The binding site on this DUF1797 family protein from Bacillaceae poses a mixed chemical problem. Its strands expose valines and tyrosines, whose burial is generally favorable, but the surrounding loops are rich in aspartates, which are costly to strip of water without a compensating charge or hydrogen bond. A 69-residue helical minibinder has to accommodate both.

Target sequence: MNEIKELLSRALKTNKEIIKGQEFSVEAQLKGTDDYINLYANDVVVAVYDADDQDLNVISYDYKKEIKFFGECLEEEGMEVYIDEGLMD

Starting binder sequence: EAMRAYLKAKYARMKIGFNALIAEYQRKLAELKAKGGTDPKIIAQLASLNKQIISLFKSMRAIKRLIKQ

Structure prediction before any mutation:
Amino acid sequence: MNEIKELLSRALKTNKEIIKGQEFSVEAQLKGTDDYINLYANDVVVAVYDADDQDLNVISYDYKKEIKFFGECLEEEGMEVYIDEGLMD
Amino acid sequence: EAMRAYLKAKYARMKIGFNALIAEYQRKLAELKAKGGTDPKIIAQLASLNKQIISLFKSMRAIKRLIKQ
């Protein structure tokens, strides 16, 4: 959990496309067009944040707690976050 | 104006498909776990779905940029 917060903070501060940690990676593209912030677990995308819609799309329910925490970190950084868990049916 | 309405309808259809890919990913992940987490066929299917999800996401953002113009 602390890893995700640190990776996000670094990604936003440096505005680099990808910051890798031990289990998680954060990819941020904040260049004014096609802006997104994504969370990866072991190189597999588990959440996709669309900066234009402010939608945090849950890709993997295995990481639901981590994705919720990721959303809280995004809000702490000043972003609005609307969690979109997709269609269950 | 007509083009903007067309693009909005296209984006809405793509969002439905995007959500369906997410749901299928979740079902396959649950199936993998039920089989002990090592079935190579399901792992390959998840990798394919992951690529499709990211590709569609990028396409949707491109359409949204056109709508915003």

All structures here are predicted, and every verdict on binding is computed from their interfaces rather than measured.

In the starting model, helix 1 of the binder runs along the target stretch from N57 to D62. Helix 2 covers target Y36, V45 and V48, then presents lysines and arginines to target D34, D50, D52 and D53. Each mutant is made from, and compared with, the best design so far, called the template. Mutations always refer to the binder.

## Mutant 1: Y25F and K68A

Set against the template, the Y25F and K68A mutant is predicted to bind worse. Binder Y25 in helix 1 rests against target I59 and S60, while K68 at the end of helix 2 pairs with target D52. Alanine cannot keep that salt bridge, but the mutant has no reliable placement on the target, so its contacts are unknown.

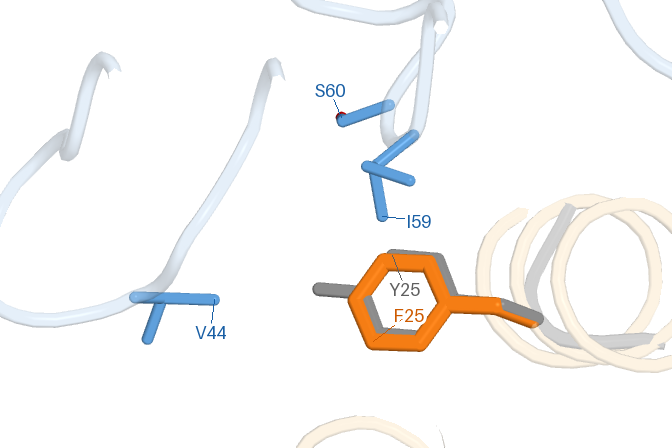
Y25F laid onto the template pose, with the old side chain gray, the new one orange and target V44, I59 and S60 blue. Each close-up shows one of several predicted models, with close polar atoms joined by dashes; a bond that most other predictions lack is treated as absent in the text.

## Mutant 2: N50V and R65K

After N50V and R65K, the binder is expected to bind far more loosely. In helix 2, N50 hydrogen-bonds to the backbone of target V45, and R65 pairs with target D34. Valine has no polar side-chain group, and lysine keeps the charge with less reach. Either could matter, and no trustworthy pose emerges to separate them.

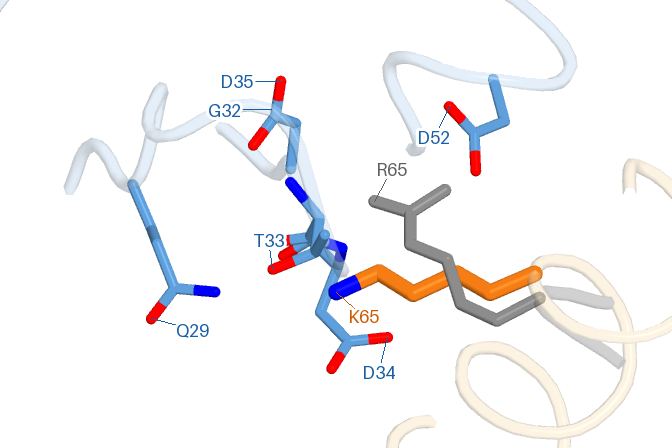
R65K laid onto the template pose near target Q29, G32, T33, D34, D35 and D52.

## Mutant 3: Y25F

The binder is changed by Y25F alone, and the predicted result is impaired binding. Removing the hydroxyl is therefore harmful even with binder K68 intact. The template shows only packing against target I59 and S60, and the mutant's pose is uncertain, so the contacts do not explain why.

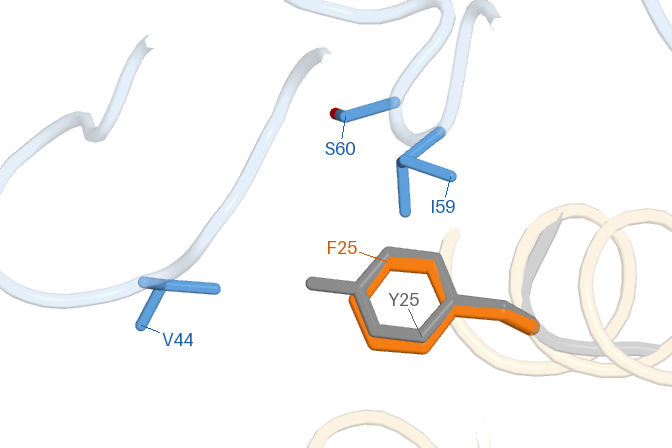
Y25F alone, laid onto the template pose beside target V44, I59 and S60.

## Mutant 4: F57Y and A62R

With F57Y and A62R, the modelled binder holds the target much more loosely than the template does. Binder F57 in helix 2 lies against target Y36, V48 and D50, whereas binder A62 has no steady partner. Burying a new hydroxyl may be costly, but without a dependable pose or separate mutants, the cause stays open.

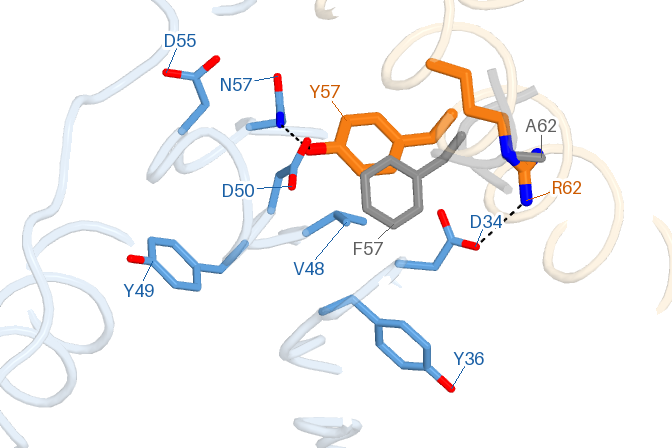
F57Y and A62R, with target residues including Y36, V48 and D50.

## Mutant 5: I22L and L29G

The computed effect of I22L and L29G on binding is strongly detrimental. In helix 1, I22 touches target I59 and L29 touches target D62. Leucine shifts the branch point of the first side chain, while glycine removes the second and tends to destabilize helices. Both are plausible costs, though the complex cannot be modelled with confidence.

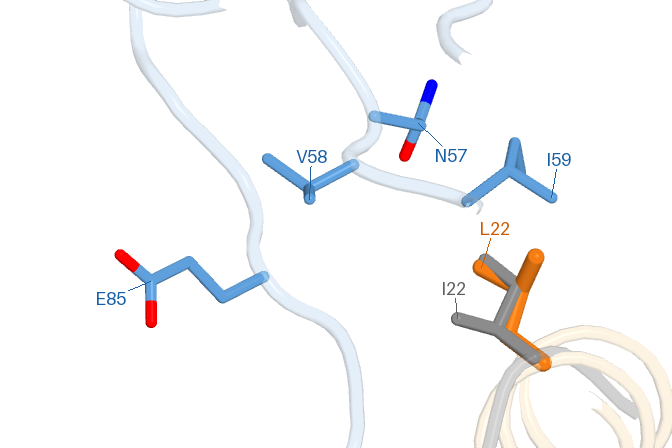
I22L laid onto the template pose near target N57, V58, I59 and E85.

## Mutant 6: Y11F and L29M

Y11F with L29M is entered as highly unfavorable for predicted binding. Phenylalanine lacks the hydroxyl that links binder Y11, in helix 1, to target D53, and methionine puts a more flexible chain at the position facing target D62. The lost hydrogen bond may contribute, but the new pose is too uncertain to tell.

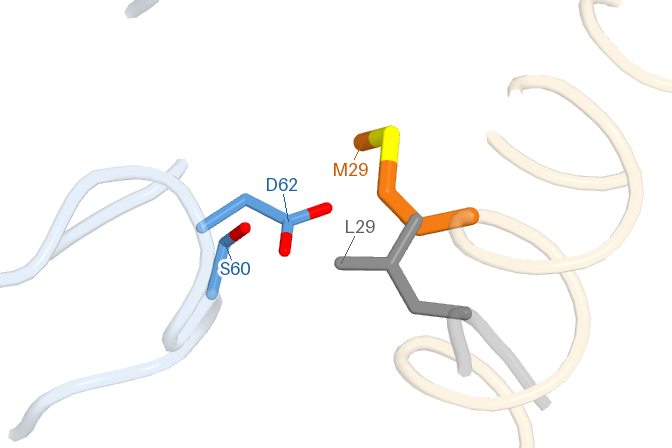
L29M with target S60 and D62.

## Mutant 7: I54P

Compared with the template, the I54P mutant is predicted to bind worse. Binder I54 meets target V45 from the middle of helix 2. Proline lacks the backbone NH that a helix relies on and probably distorts this segment. No reliable pose results, and the starting design remains the template.

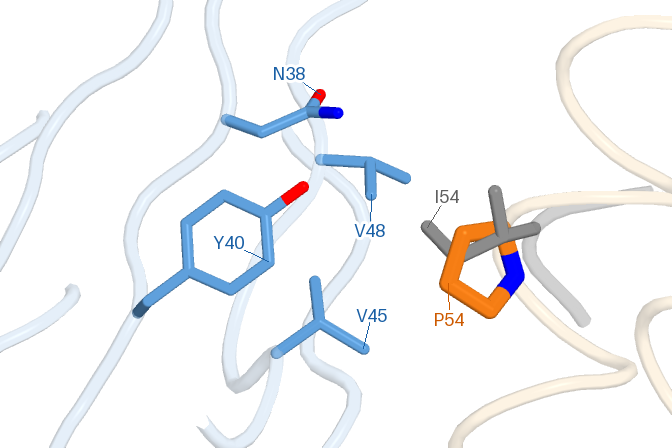
I54P with target N38, Y40, V45 and V48.

## Mutant 8: F57W

After F57W, the binder is expected to bind far more tightly. Tryptophan keeps the contacts with target Y36, V48 and D50, reaches target Y49, and hydrogen-bonds to target N38. The indole seems to suit this partly polar patch by offering both a broader ring and an NH donor. Binder Y11 also switches its hydrogen bond from target D53 to D50. F57W is carried forward.

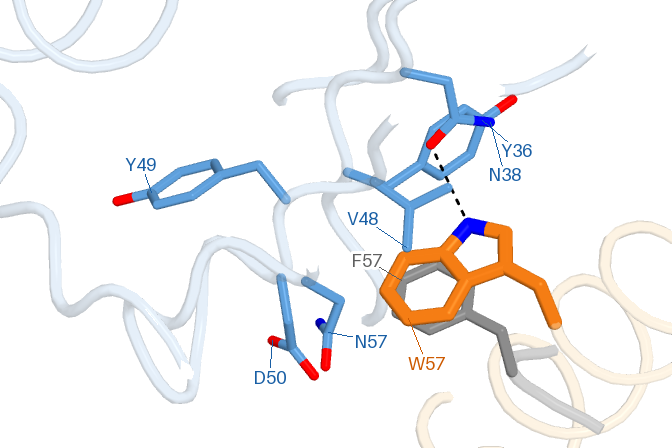
F57W among target Y36, N38, V48, Y49, D50 and N57.

## Mutant 9: I54L

The binder is changed by I54L, and predicted binding is enhanced. Both side chains lean on target V45, and binder K15 loses its salt bridge to target D55, so the contacts do not account for the gain. Leucine's greater preference for helices, or a better fit against the valine, may be responsible. I54L joins the template.

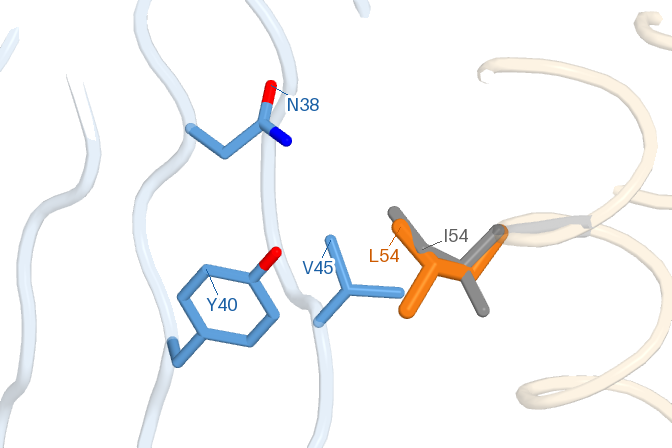
I54L beside target N38, Y40 and V45.

## Mutant 10: F18H and R27F

With F18H and R27F, the modelled hold on the target is much looser than the template's. Binder F18 in helix 1 covers target V48 and N57, but the smaller, more polar histidine makes no lasting contact. Binder position 27 has no steady partner before or after. Lost packing at 18 is the likelier cause, although it is not tested alone.

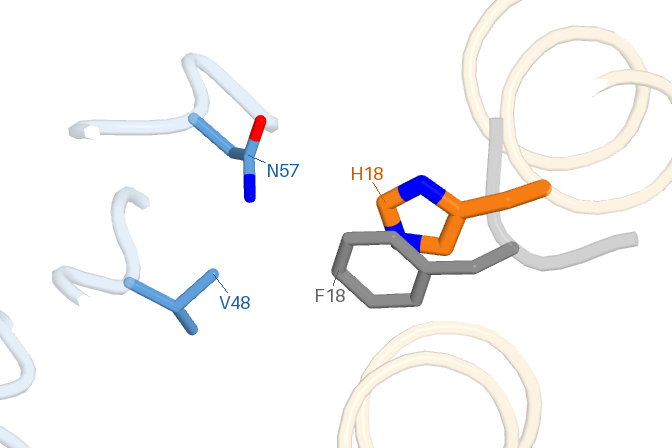
F18H with target V48 and N57.

## Mutant 11: I53M and W57L

The computed effect of I53M and W57L on binding is severely detrimental. In helix 2, methionine preserves the contact of I53 with target I59. Leucine at 57 retains only target V48, giving up target Y36, Y49 and D50 and the hydrogen bond to N38. This points to the missing indole, without clearing I53M.

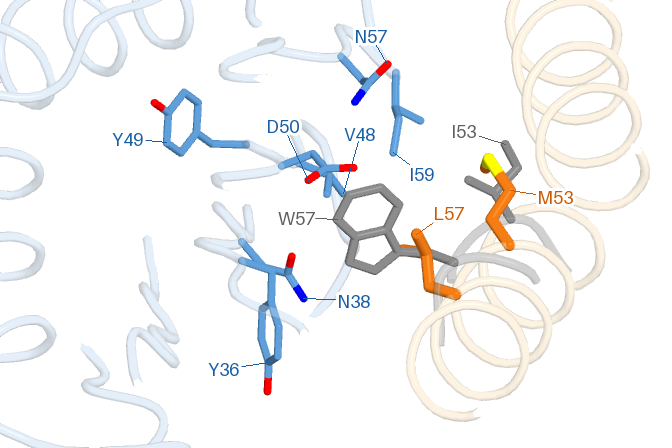
W57L and I53M, with target residues including Y36, N38, V48 and I59.

## Mutant 12: A23I and R61I

A23I with R61I registers as highly unfavorable for predicted binding. In helix 1, I23 sits against target L87, which alanine only grazes. In helix 2, R61 forms a salt bridge with target D50, hydrogen-bonds to the backbone of target D35 and lies along target Y36. Isoleucine instead presses hydrocarbon against target D34 and D50, probably a poor exchange.

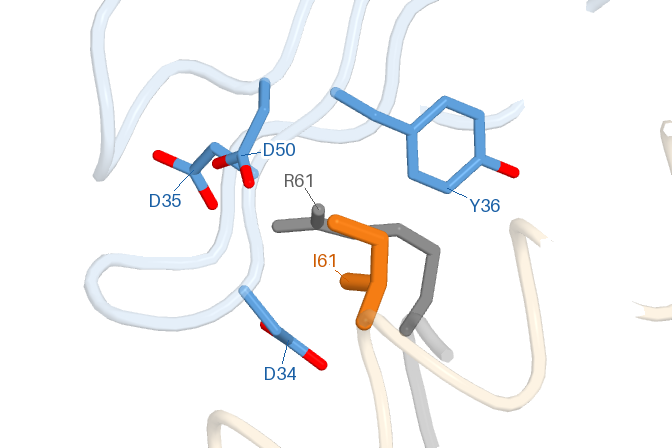
R61I with target D34, D35, Y36 and D50.

## Mutant 13: R61A

Judged against the template, the R61A mutant is predicted to bind worse. Alanine still touches target Y36 but loses the bonds to target D35 and D50. A new salt bridge between binder K58 and target E27 does not make up the difference. This single mutation isolates the value of the arginine.

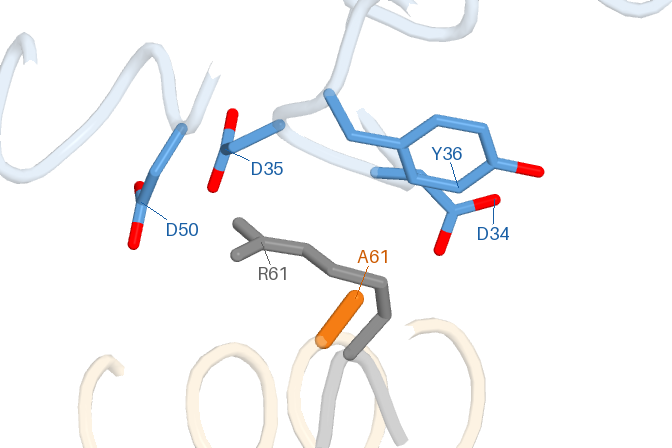
R61A with target D34, D35, Y36 and D50.

## Mutant 14: Y11N and W57Y

After Y11N and W57Y, much looser binding is expected. The short asparagine loses the hydrogen bond from binder position 11 to target D50. Tyrosine at 57 keeps target Y36 and V48 and bonds to the backbone of target Y49, but no longer engages target N38 or D50. Losses at either position could explain the decline.

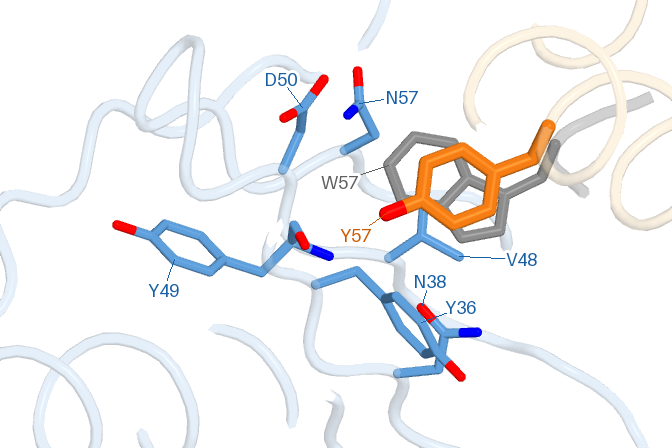
W57Y among target Y36, N38, V48, Y49, D50 and N57.

## Mutant 15: R61Q

The binder is changed by R61Q, and the prediction is impaired binding. Glutamine can donate hydrogen bonds, yet like alanine it keeps only the contact with target Y36. Polarity alone appears insufficient here: linking target D50 and the D35 backbone probably takes arginine's charge and length.

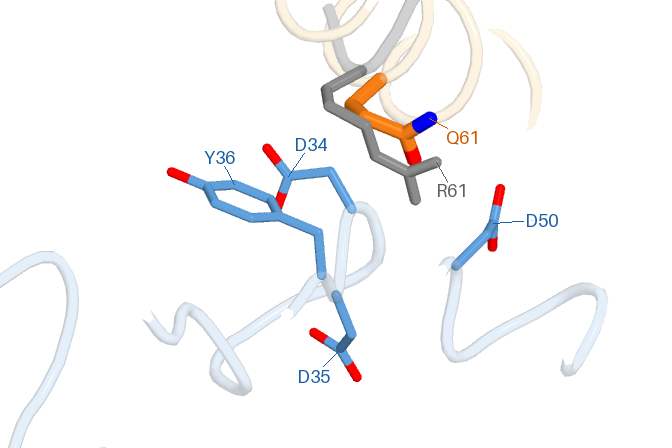
R61Q with target D34, D35, Y36 and D50.

## Mutant 16: E1S and L29E

With E1S and L29E, the modelled binder holds the target more tightly than the template does. Binder position 1 has no steady contact in either form. E29 keeps leucine's contacts with target S60 and D62 and adds hydrogen bonds to target S60 and the Y61 backbone. These plausibly outweigh repulsion from nearby target D62, although E1S may also contribute. Both mutations are carried forward.

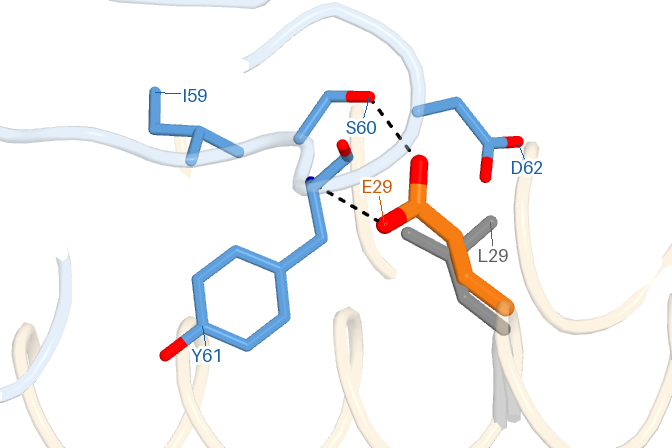
L29E beside target I59, S60, Y61 and D62.

## Mutant 17: K15G and I53L

The computed effect of K15G and I53L on binding is about neutral. Glycine in helix 1 gives up a salt bridge to target D55 and a hydrogen bond to target N57, and leucine only brushes target I59, where isoleucine makes firm contact. The contacts do not explain why these losses cost so little. The template stays unchanged.

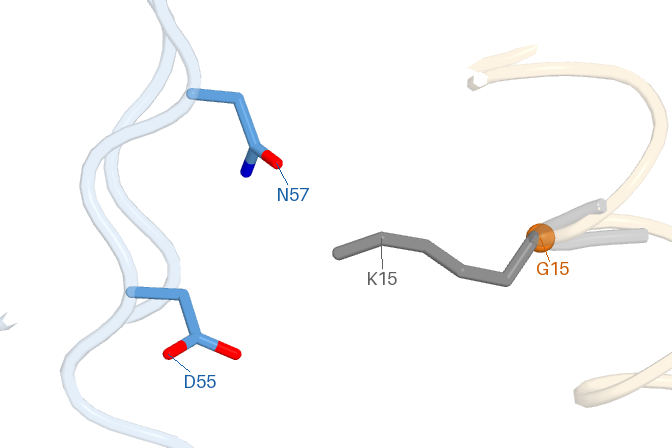
K15G with target D55 and N57.

## Mutant 18: A2I

A2I is entered as roughly neutral for predicted binding. Neither side chain engages the target from the start of helix 1, which fits the result. Binder K68 loses a hydrogen bond to the backbone of target G32 without evident cost. The mutation is not kept.

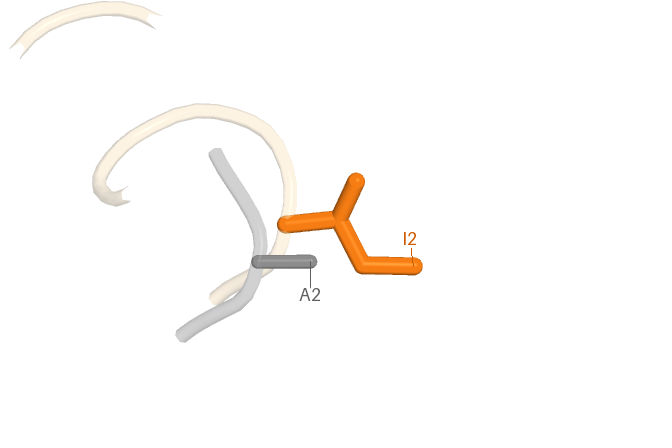
A2I, with no target residue close enough to be drawn.

## The resulting design

The best design overall is mutant 16, which carries E1S, L29E, I54L and F57W. Its interface is modelled with confidence, and it is predicted to bind far better than the starting design.

Final binder sequence: SAMRAYLKAKYARMKIGFNALIAEYQRKEAELKAKGGTDPKIIAQLASLNKQILSLWKSMRAIKRLIKQ

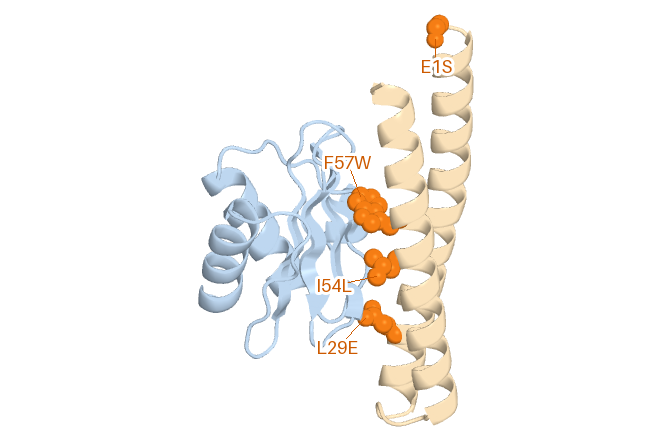
The final complex, with the target pale blue, the binder pale orange and the side chains that differ from the start as orange spheres.

## What this target wants

On binder helix 2, the predictions favor tryptophan at 57, spanning target Y36, V48, Y49 and D50 while bonding to N38. They prefer leucine to isoleucine at 54, against target V45, and arginine at 61, facing target D35 and D50. Binder K64, R65 and K68 meet the surrounding aspartates, and N50 bonds to the target backbone, although their individual contributions are not isolated.

On helix 1, the predictions favor tyrosine over phenylalanine at 25. Paired mutations suggest, less firmly, tyrosine at 11, phenylalanine at 18 and a hydrogen-bond acceptor such as glutamate at 29, despite the target's acidity. Position 2 tolerates isoleucine, and K15G and I53L are tolerated together.

The predictions argue against proline in the middle of helix 2 and uncharged replacements for R61. They also discourage smaller side chains at 57, where a broad ring with its own hydrogen-bond donor appears to match the target best.